# Designing a nanobody against an Enterococcus bacteriocin immunity protein

The target, a bacteriocin immunity protein from Enterococcus: MEDKKEKLFDLIANAYNSKSYNNVEVKEGFLQDAKKIREDKPYPEIIISVYKHLSKLKAEERININEIKYLMEFIKEDYTKLSAKELRKYDIGHGAMSMPYIF

The starting nanobody, numbered sequentially along its chain: QVQLVESGGGLVQAGGSLRLSCTASGYDYKQTIAAWYRQAPGKERELVAAISSSGNAMYADSVKGRFTISRDNTKNTVSLQMDSLKPEDTAVYYCNAGFLNLRSGESRDFWGQGTQVTVSS

The predicted pose of the binder on its target:
Amino acid sequence: MEDKKEKLFDLIANAYNSKSYNNVEVKEGFLQDAKKIREDKPYPEIIISVYKHLSKLKAEERININEIKYLMEFIKEDYTKLSAKELRKYDIGHGAMSMPYIF
Amino acid sequence: QVQLVESGGGLVQAGGSLRLSCTASGYDYKQTIAAWYRQAPGKERELVAAISSSGNAMYADSVKGRFTISRDNTKNTVSLQMDSLKPEDTAVYYCNAGFLNLRSGESRDFWGQGTQVTVSS
């Protein structure tokens, strides 16, 4: 579990620091996702929050920016394994029905 | 057992610099992600900077370009170089680090005791 959180932190940091897009809201969101990792929040909560921020990017950004693609690829399996109960429990803000499927 | 020892806080005039250090001791643990937080009176504790074991760093927007987090793998030390300090940087600064026990696989987070940084105008 700790190894996954450290790798996720690196991928979030790469996405945050990327010069290939300039979405301030999403970058601030990634910083808050890194904060959740350091505060040892439950892993499902973290990947749901990362998914939320990724879903706010343009589709071409998710397709064309390597740092974003690598982050998406990393969380894909774990996110798709989440139960409906976990999604409801950790969905802070707008619900999953308002976010597109991005994988 | 892991101990985090913080140093480098103090009083400095606006525009000045300070360097905080946080040194970990313990021989059965691998240090993972490390961070500096700060808390001013009456405010929530906020993340200032974080760095992975591989050296990849993130910064709060309020300090980006002025603060630099770094780590020294040979000394188990994480440092925060604070340049161009402003009165609003006044806070207690806390070192926070995750550690993986290589024998049990158990991970734990540790916090330093905090060091006061005061920036006068």
């Amino acid at each position: 579990m700790e190894d996954k959180k450290e790798k996720l932190f690196d991928l979030i940091a790469n996405a945050y620091n990327s010069k290939s897009y300039n979405n301030v809201e999403v970058k601030e969101g990634f910083l808050q996702d890194a904060k959740k990792i350091r505060e040892d929040k439950p892993y499902p909560e973290i990947i749901i929050s990362v998914y939320k921020h990724l879903s706010k990017l343009k589709a071409e950004e998710r397709i064309n920016i390597n740092e974003i693609k690598y982050l998406m690829e990393f969380i894909k399996e774990d996110y798709t394994k989440l139960s409906a109960k976990e999604l409801r429990k950790y969905d802070i803000g707008h619900g999953a029905m308002s976010m597109p499927y991005i994988f | 057992q892991v101990q985090l020892v913080e140093s480098g806080g103090g009083l400095v005039q606006a525009g000045g610099s300070l360097r905080l250090s946080c040194t970990a001791s313990g021989y059965d643990y691998k240090q993972t992600i490390a961070a500096w937080y700060r808390q001013a009176p009456g405010k929530e504790r906020e993340l200032v900077a974080a760095i992975s074991s591989s050296g990849n760093a993130m910064y709060a927007d309020s300090v980006k370009g002025r603060f630099t987090i770094s780590r020294d793998n040979t000394k188990n030390t994480v440092s925060l170089q604070m340049d161009s300090l402003k009165p609003e940087d006044t806070a207690v600064y806390y070192c926070n680090a995750g550690f993986l026990n290589l024998r049990s696989g158990e991970s734990r987070d540790f916090w330093g005791q905090g060091t006061q940084v005061t920036v006068s105008s």

Every structure and every effect on binding described here is a computed prediction, presumably reasonable but never measured.

1. The binder's Ile51, in CDR2, only grazes target Phe9, while the backbone of its Ala57 hydrogen-bonds to target Asn17. Good or bad for binding: I51N with A57Y? Bad, by prediction, so the starting design remains the incumbent. The variant has no reliable pose, and neither mutation can be blamed separately.

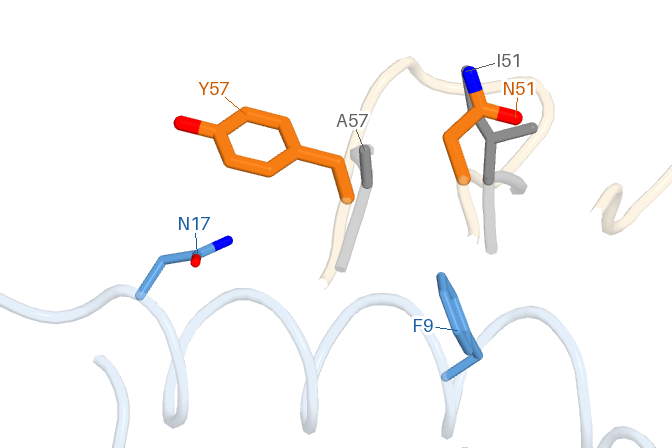
I51N and A57Y near target Phe9 and Asn17, with old side chains gray, new ones orange and target residues blue. Throughout, dashed lines are the polar contacts of just the one model drawn; the description keeps to bonds found in a majority of the models.

2. Met58 in CDR2 rests against target Phe9, Ile12, Ala13, Tyr16, Leu31 and Ala34. Is M58R a neutral change as far as binding goes? No, it is predicted to be detrimental. The arginine's contacts are uncertain, but this largely hydrophobic patch probably offers little to compensate for burying a charge.

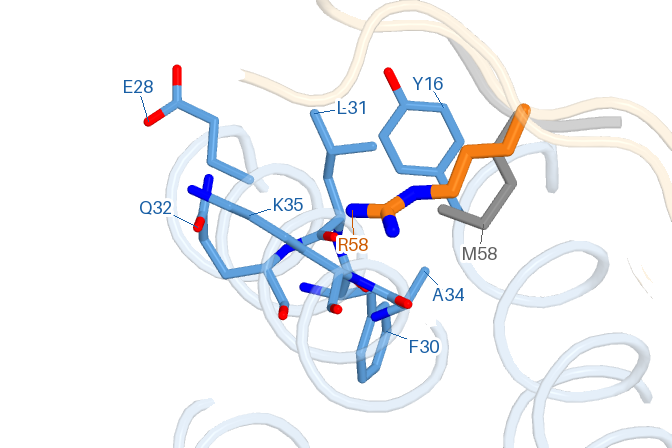
M58R laid onto the incumbent's pose, near target Tyr16, Glu28, Leu31 and Ala34.

3. Ser52 in CDR2 touches target Phe9 and hydrogen-bonds to target Asp10. What is the predicted effect of S52D on binding? Negative. No dependable complex emerges. A likely reason is that aspartate replaces a hydrogen-bond donor with a negative charge right beside an acidic residue.

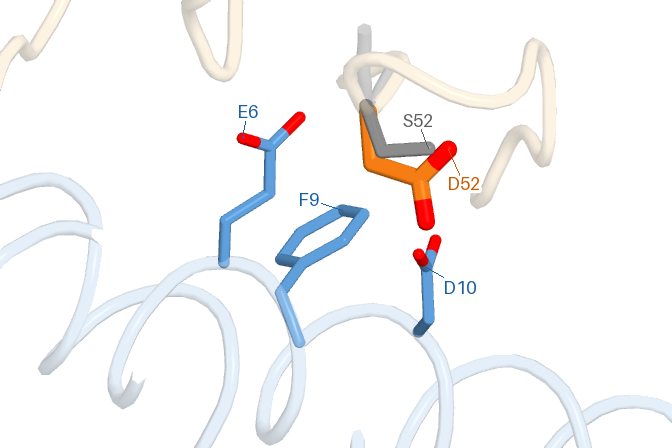
S52D laid onto the incumbent's pose, beside target Glu6, Phe9 and Asp10.

4. Thr32 in CDR1 brushes target Glu2 and Glu6, and binder Met58 covers the hydrophobic patch. What is the verdict on T32L with M58R? Unfavourable, with weaker predicted binding. The binder cannot be placed with confidence. M58R already loses on its own, so the trial shows only that the leucine does not rescue it.

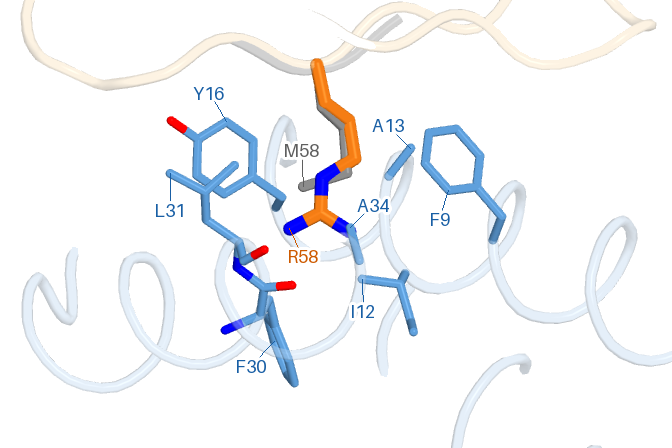
M58R from the double mutant, overlaid on the incumbent's pose near target Phe9, Tyr16 and Leu31.

5. Binder Ser52 contacts target Phe9 and Asp10, while Asn56, also in CDR2, hydrogen-bonds to target Asn14 and the Asp10 backbone. Good or bad for binding: S52R with N56Q? Bad, as modelled, and the pose is unsettled. Both replacements can donate hydrogen bonds, but they may be too long for partners that short side chains already reach.

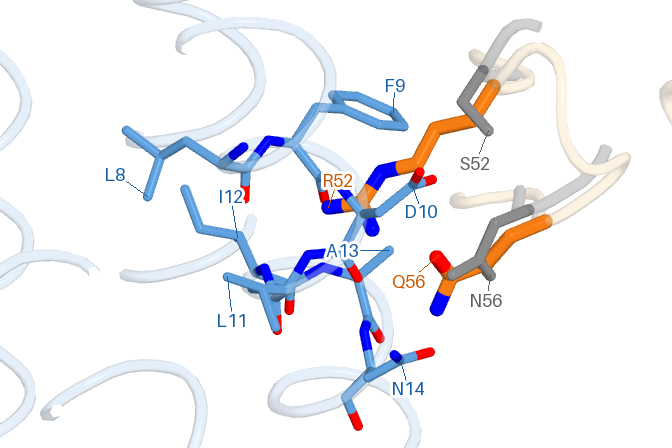
S52R and N56Q overlaid on the incumbent's pose, near target Phe9, Asp10 and Asn14.

6. Binder Met58 lies among the target's Phe9, Tyr16, Leu31 and their nonpolar neighbours. Is M58Q, which adds no charge, neutral for binding? No, it is expected to be detrimental, and it yields no trustworthy pose. Glutamine is close to methionine in size, so this result and M58R together suggest that the patch disfavours polarity itself.

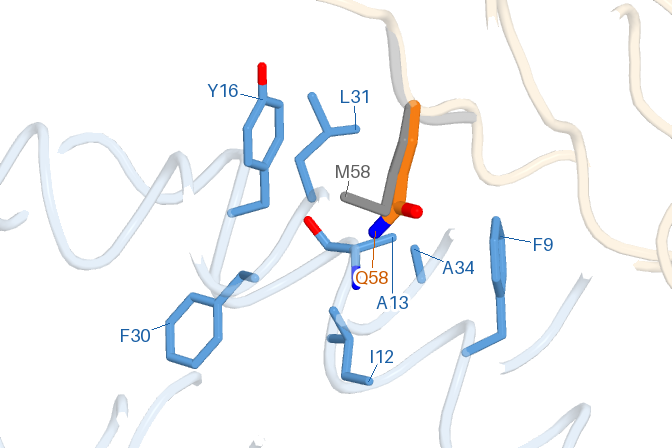
M58Q laid onto the incumbent's pose, among target Phe9, Ile12, Ala13, Tyr16 and Leu31.

7. Binder Thr32 lightly touches target Glu2 and Glu6, and Ser53 in CDR2 hydrogen-bonds to that Glu6 through both backbone and side chain. What is the predicted effect of T32N with S53R? Positive, and the pair is carried forward in a new incumbent. Asn32 keeps the light contacts, while Arg53 retains only the backbone bond. These contacts do not explain the gain. A positive charge may suit this acidic stretch of the target, but neither mutation is tested alone.

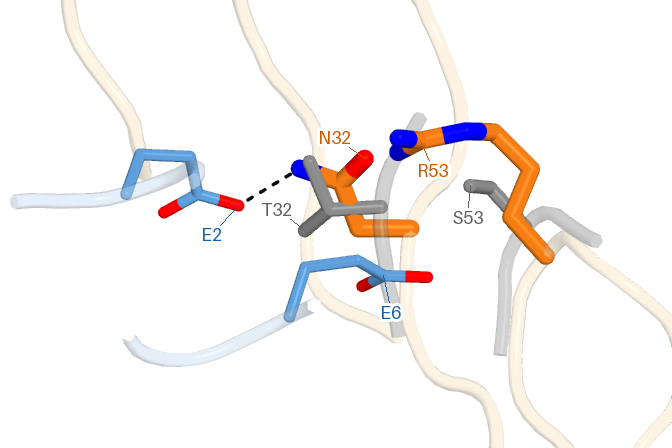
T32N and S53R beside target Glu2 and Glu6.

8. The incumbent's Asn32 skims target Glu2 and Glu6, and its Ser52 meets target Phe9 and bonds to Asp10. What is the verdict on N32D with S52P? Unfavourable: computed binding weakens. Asp32 puts a negative charge near both glutamates, and Pro52 keeps the Phe9 contact but loses the hydrogen bond. Repulsion, the missing bond or both could be responsible.

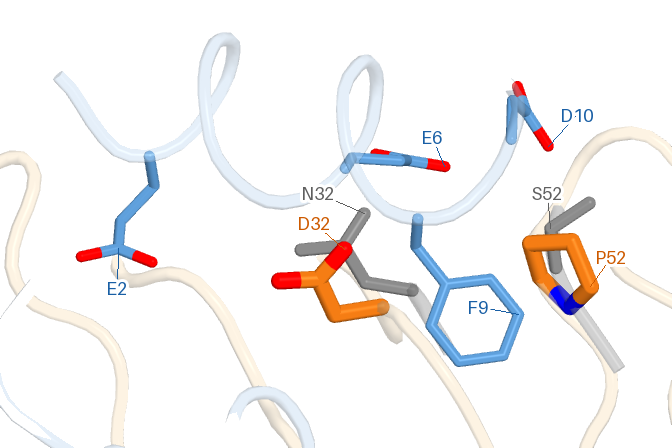
N32D and S52P with target Glu2, Glu6, Phe9 and Asp10.

9. Ile33 in CDR1 sits against target Glu6, Phe9 and Arg38, and Ala50 in CDR2 also touches Phe9. Good or bad for binding: I33Y with A50I? Bad, according to the prediction. Tyr33 hydrogen-bonds to the target's Glu6 backbone and meets its Phe9, Ile37 and Arg38, while Ile50 reaches Phe9 and Arg38. Other contacts rearrange, and binder Arg53 loses its backbone bond. The added bulk may disturb the fit, though the contacts give no clear reason.

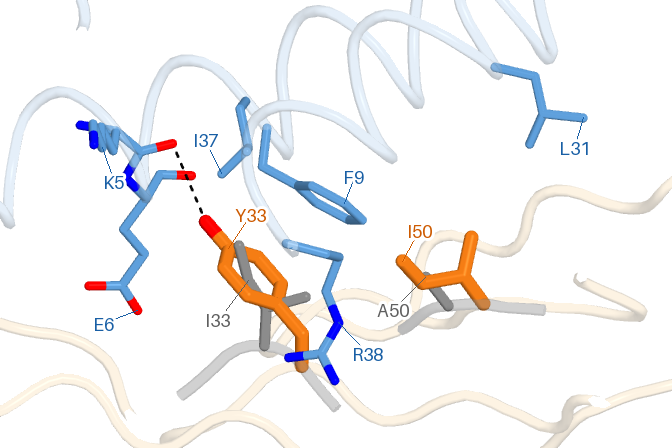
I33Y and A50I near target Glu6, Phe9, Ile37 and Arg38.

10. Ala35, at the end of CDR1, leans on target Arg38. Is A35P a neutral change? No, it is predicted to be severely detrimental. No convincing complex forms. Proline restricts the backbone and lacks an amide hydrogen, so it may distort the nanobody strand that supports this part of the interface.

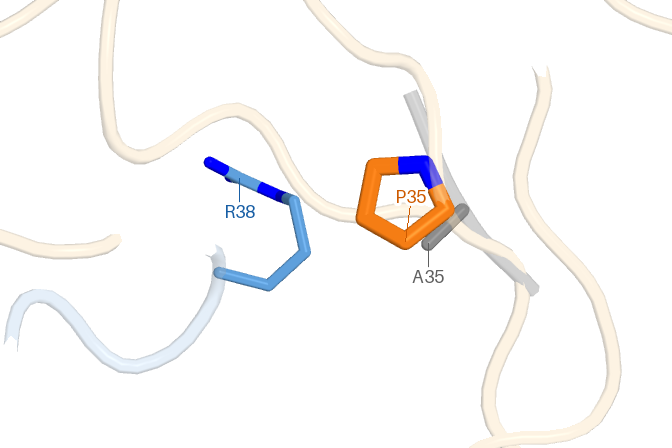
A35P laid onto the incumbent's pose, beside target Arg38.

11. Binder Ile33 presses a nonpolar side chain against target Glu6, Phe9 and Arg38. What is the effect of I33S on binding? Positive, by a large predicted margin, so it joins T32N and S53R in the incumbent. Ser33 still touches Phe9, but now hydrogen-bonds to Glu6 and Arg38 and adds a backbone bond to Glu6. The binder's framework Tyr37 gains a hydrogen bond to target Glu39, although its Arg53 loses the backbone bond to Glu6. A small hydroxyl side chain probably suits these charged neighbours better and lets the surfaces settle together.

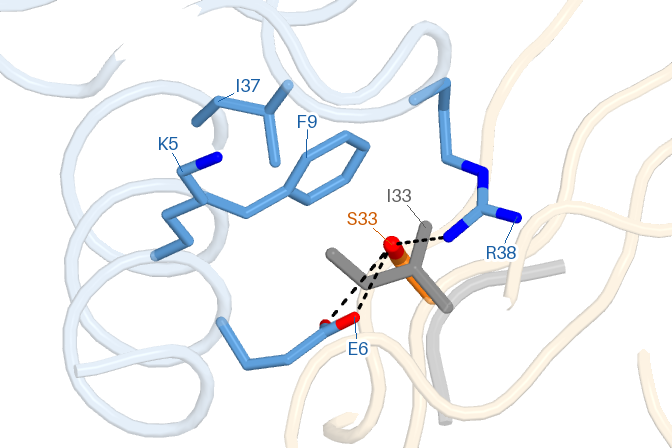
I33S among target Glu6, Phe9, Ile37 and Arg38.

12. Binder Ser33 bonds to target Glu6 and Arg38, and binder Met58 now covers target Phe9, Ala13, Tyr16 and Ala34. What is the verdict on S33W with M58F? Very unfavourable, with much weaker predicted binding and no reliable pose. Tryptophan probably crowds the serine's site, and a rigid ring may fit the hydrophobic patch less well than flexible methionine. Their effects cannot be separated.

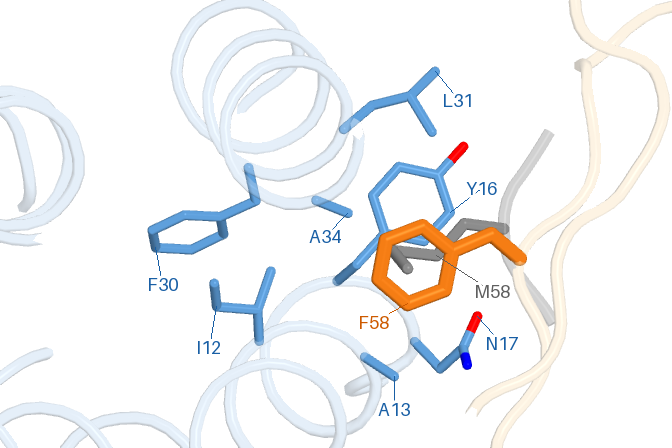
M58F near target Ile12, Ala13, Tyr16, Leu31 and Ala34.

13. Asn101 in CDR3 makes no lasting contact with the target. Good or bad for binding: N101R? Bad, as computed. Arg101 gains a backbone hydrogen bond to target Glu2, and new bonds appear elsewhere, but binder Tyr37 lets go of target Glu39 and binder Leu47 leaves target Leu31. Those framework contacts may be worth more than the ones gained.

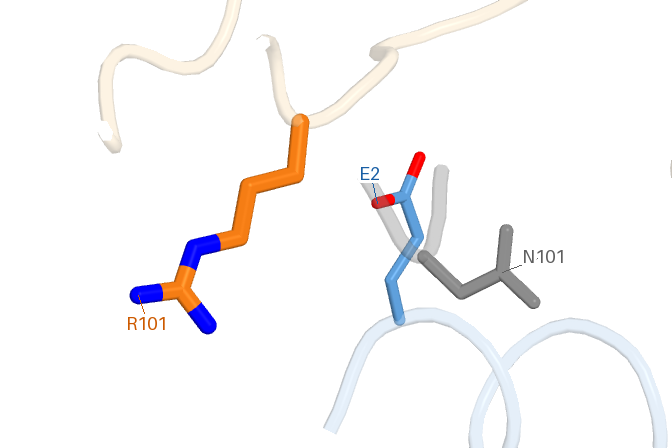
N101R beside target Glu2, with the incumbent laid onto the variant's pose.

14. Binder Ser33 links target Glu6 and Arg38 and touches Phe9, while Leu100 in CDR3 rests on the same Glu6. Is S33G with L100R neutral for binding? No, the pair is modelled as detrimental. The binder shifts, and its Arg100 forms a salt bridge with target Glu2, but Gly33 keeps only the backbone bond to Glu6. Binder Asn96 also loses its hydrogen bond to Arg38. This suggests that serine offers more than smallness, although L100R may share the blame.

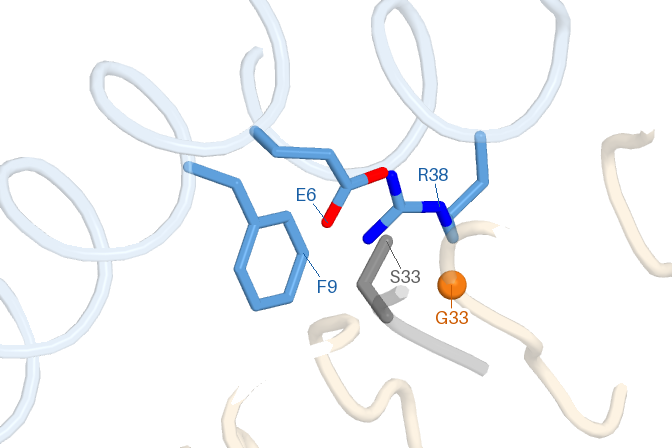
S33G with target Glu6, Phe9 and Arg38.

15. In the incumbent, Ser33 bonds to target Glu6 and Arg38, while Arg53 lies against Glu6 and forms salt bridges with target Asp3 and Asp10. What is the predicted effect of S33L with R53N? Strongly negative. The new contacts cannot be established. Leucine has no hydroxyl and asparagine no charge, so the pair probably removes polar anchors from both CDR1 and CDR2.

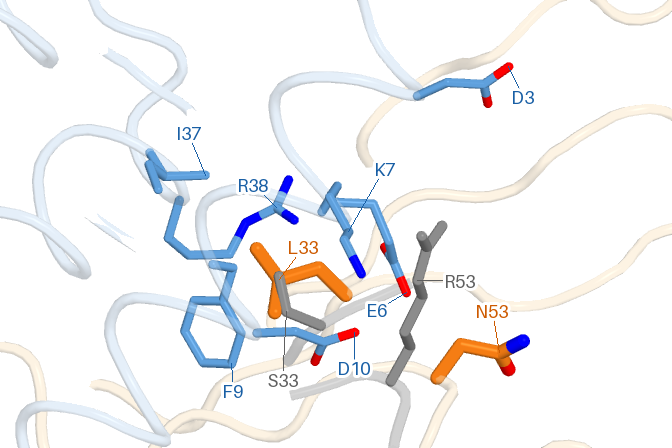
S33L and R53N near target Asp3, Glu6, Phe9, Asp10 and Arg38.

16. Binder Ser52 touches target Phe9 and hydrogen-bonds to Asp10, and binder Asn56 bonds to target Asn14. What is the verdict on S52N with N56L? Very unfavourable: expected binding falls sharply. Neither new residue holds a steady contact, and the binder moves, breaking the bonds from its Ser33 to target Glu6 and its Tyr37 to target Glu39. These short polar CDR2 residues seem to help align the whole interface.

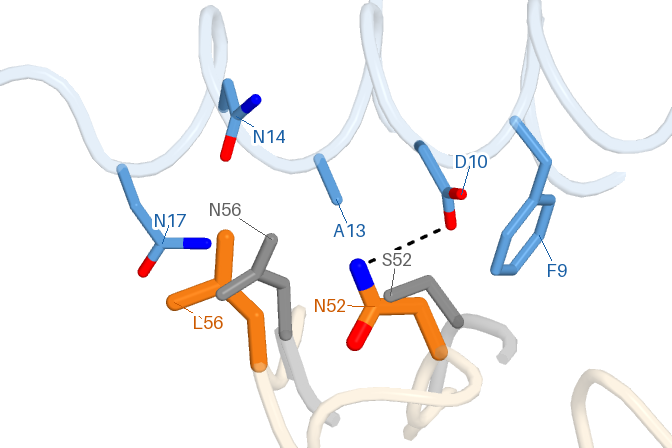
S52N and N56L near target Phe9, Asp10, Ala13, Asn14 and Asn17.

The best design carries T32N, I33S and S53R. It is predicted to bind far better than the starting nanobody, with a confidently modelled interface.

Its sequence: QVQLVESGGGLVQAGGSLRLSCTASGYDYKQNSAAWYRQAPGKERELVAAISRSGNAMYADSVKGRFTISRDNTKNTVSLQMDSLKPEDTAVYYCNAGFLNLRSGESRDFWGQGTQVTVSS

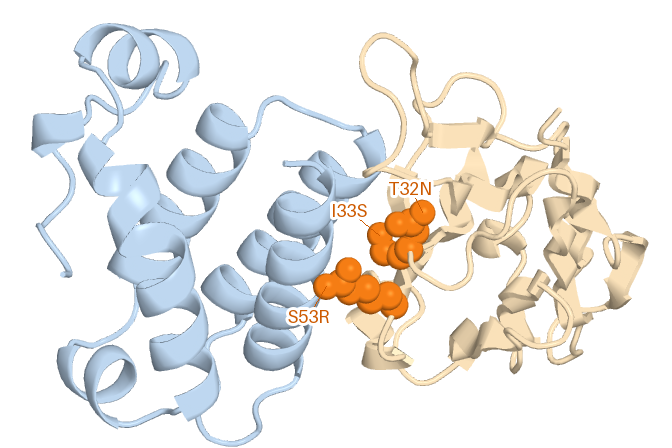
The final complex, with the target pale blue, the binder pale orange and side chains that differ from the start as orange spheres.

What does this target want from a binder? The predictions favour a small hydrogen-bonding side chain at binder position 33, where serine joins target Glu6 and Arg38 while touching Phe9. At position 58 they favour flexible, nonpolar methionine over the target's Phe9, Ala13, Tyr16 and Ala34. Elsewhere in CDR2 they favour short polar residues, with Ser52 and Ser54 bonding to target Asp10 and Asn56 to target Asn14. Binder Arg53 complements target Asp3 and Asp10, though its benefit is seen only together with Asn32. Around this core, the binder's Asn96 and Asp109 hold target Arg38, its Tyr37 meets target Glu39, and its Leu47 covers target Leu31 and Lys35.

The predictions disfavour polar or charged residues at binder position 58, aspartate at 52, proline at 35 and arginine at 101. Paired mutations also argue, less directly, against bulk or glycine at 33, an acid at 32, and other replacements at 52 and 56. Overall they favour side chains that match the local space and polarity while preserving the surrounding contacts, since a new bond in one place can come with losses in another.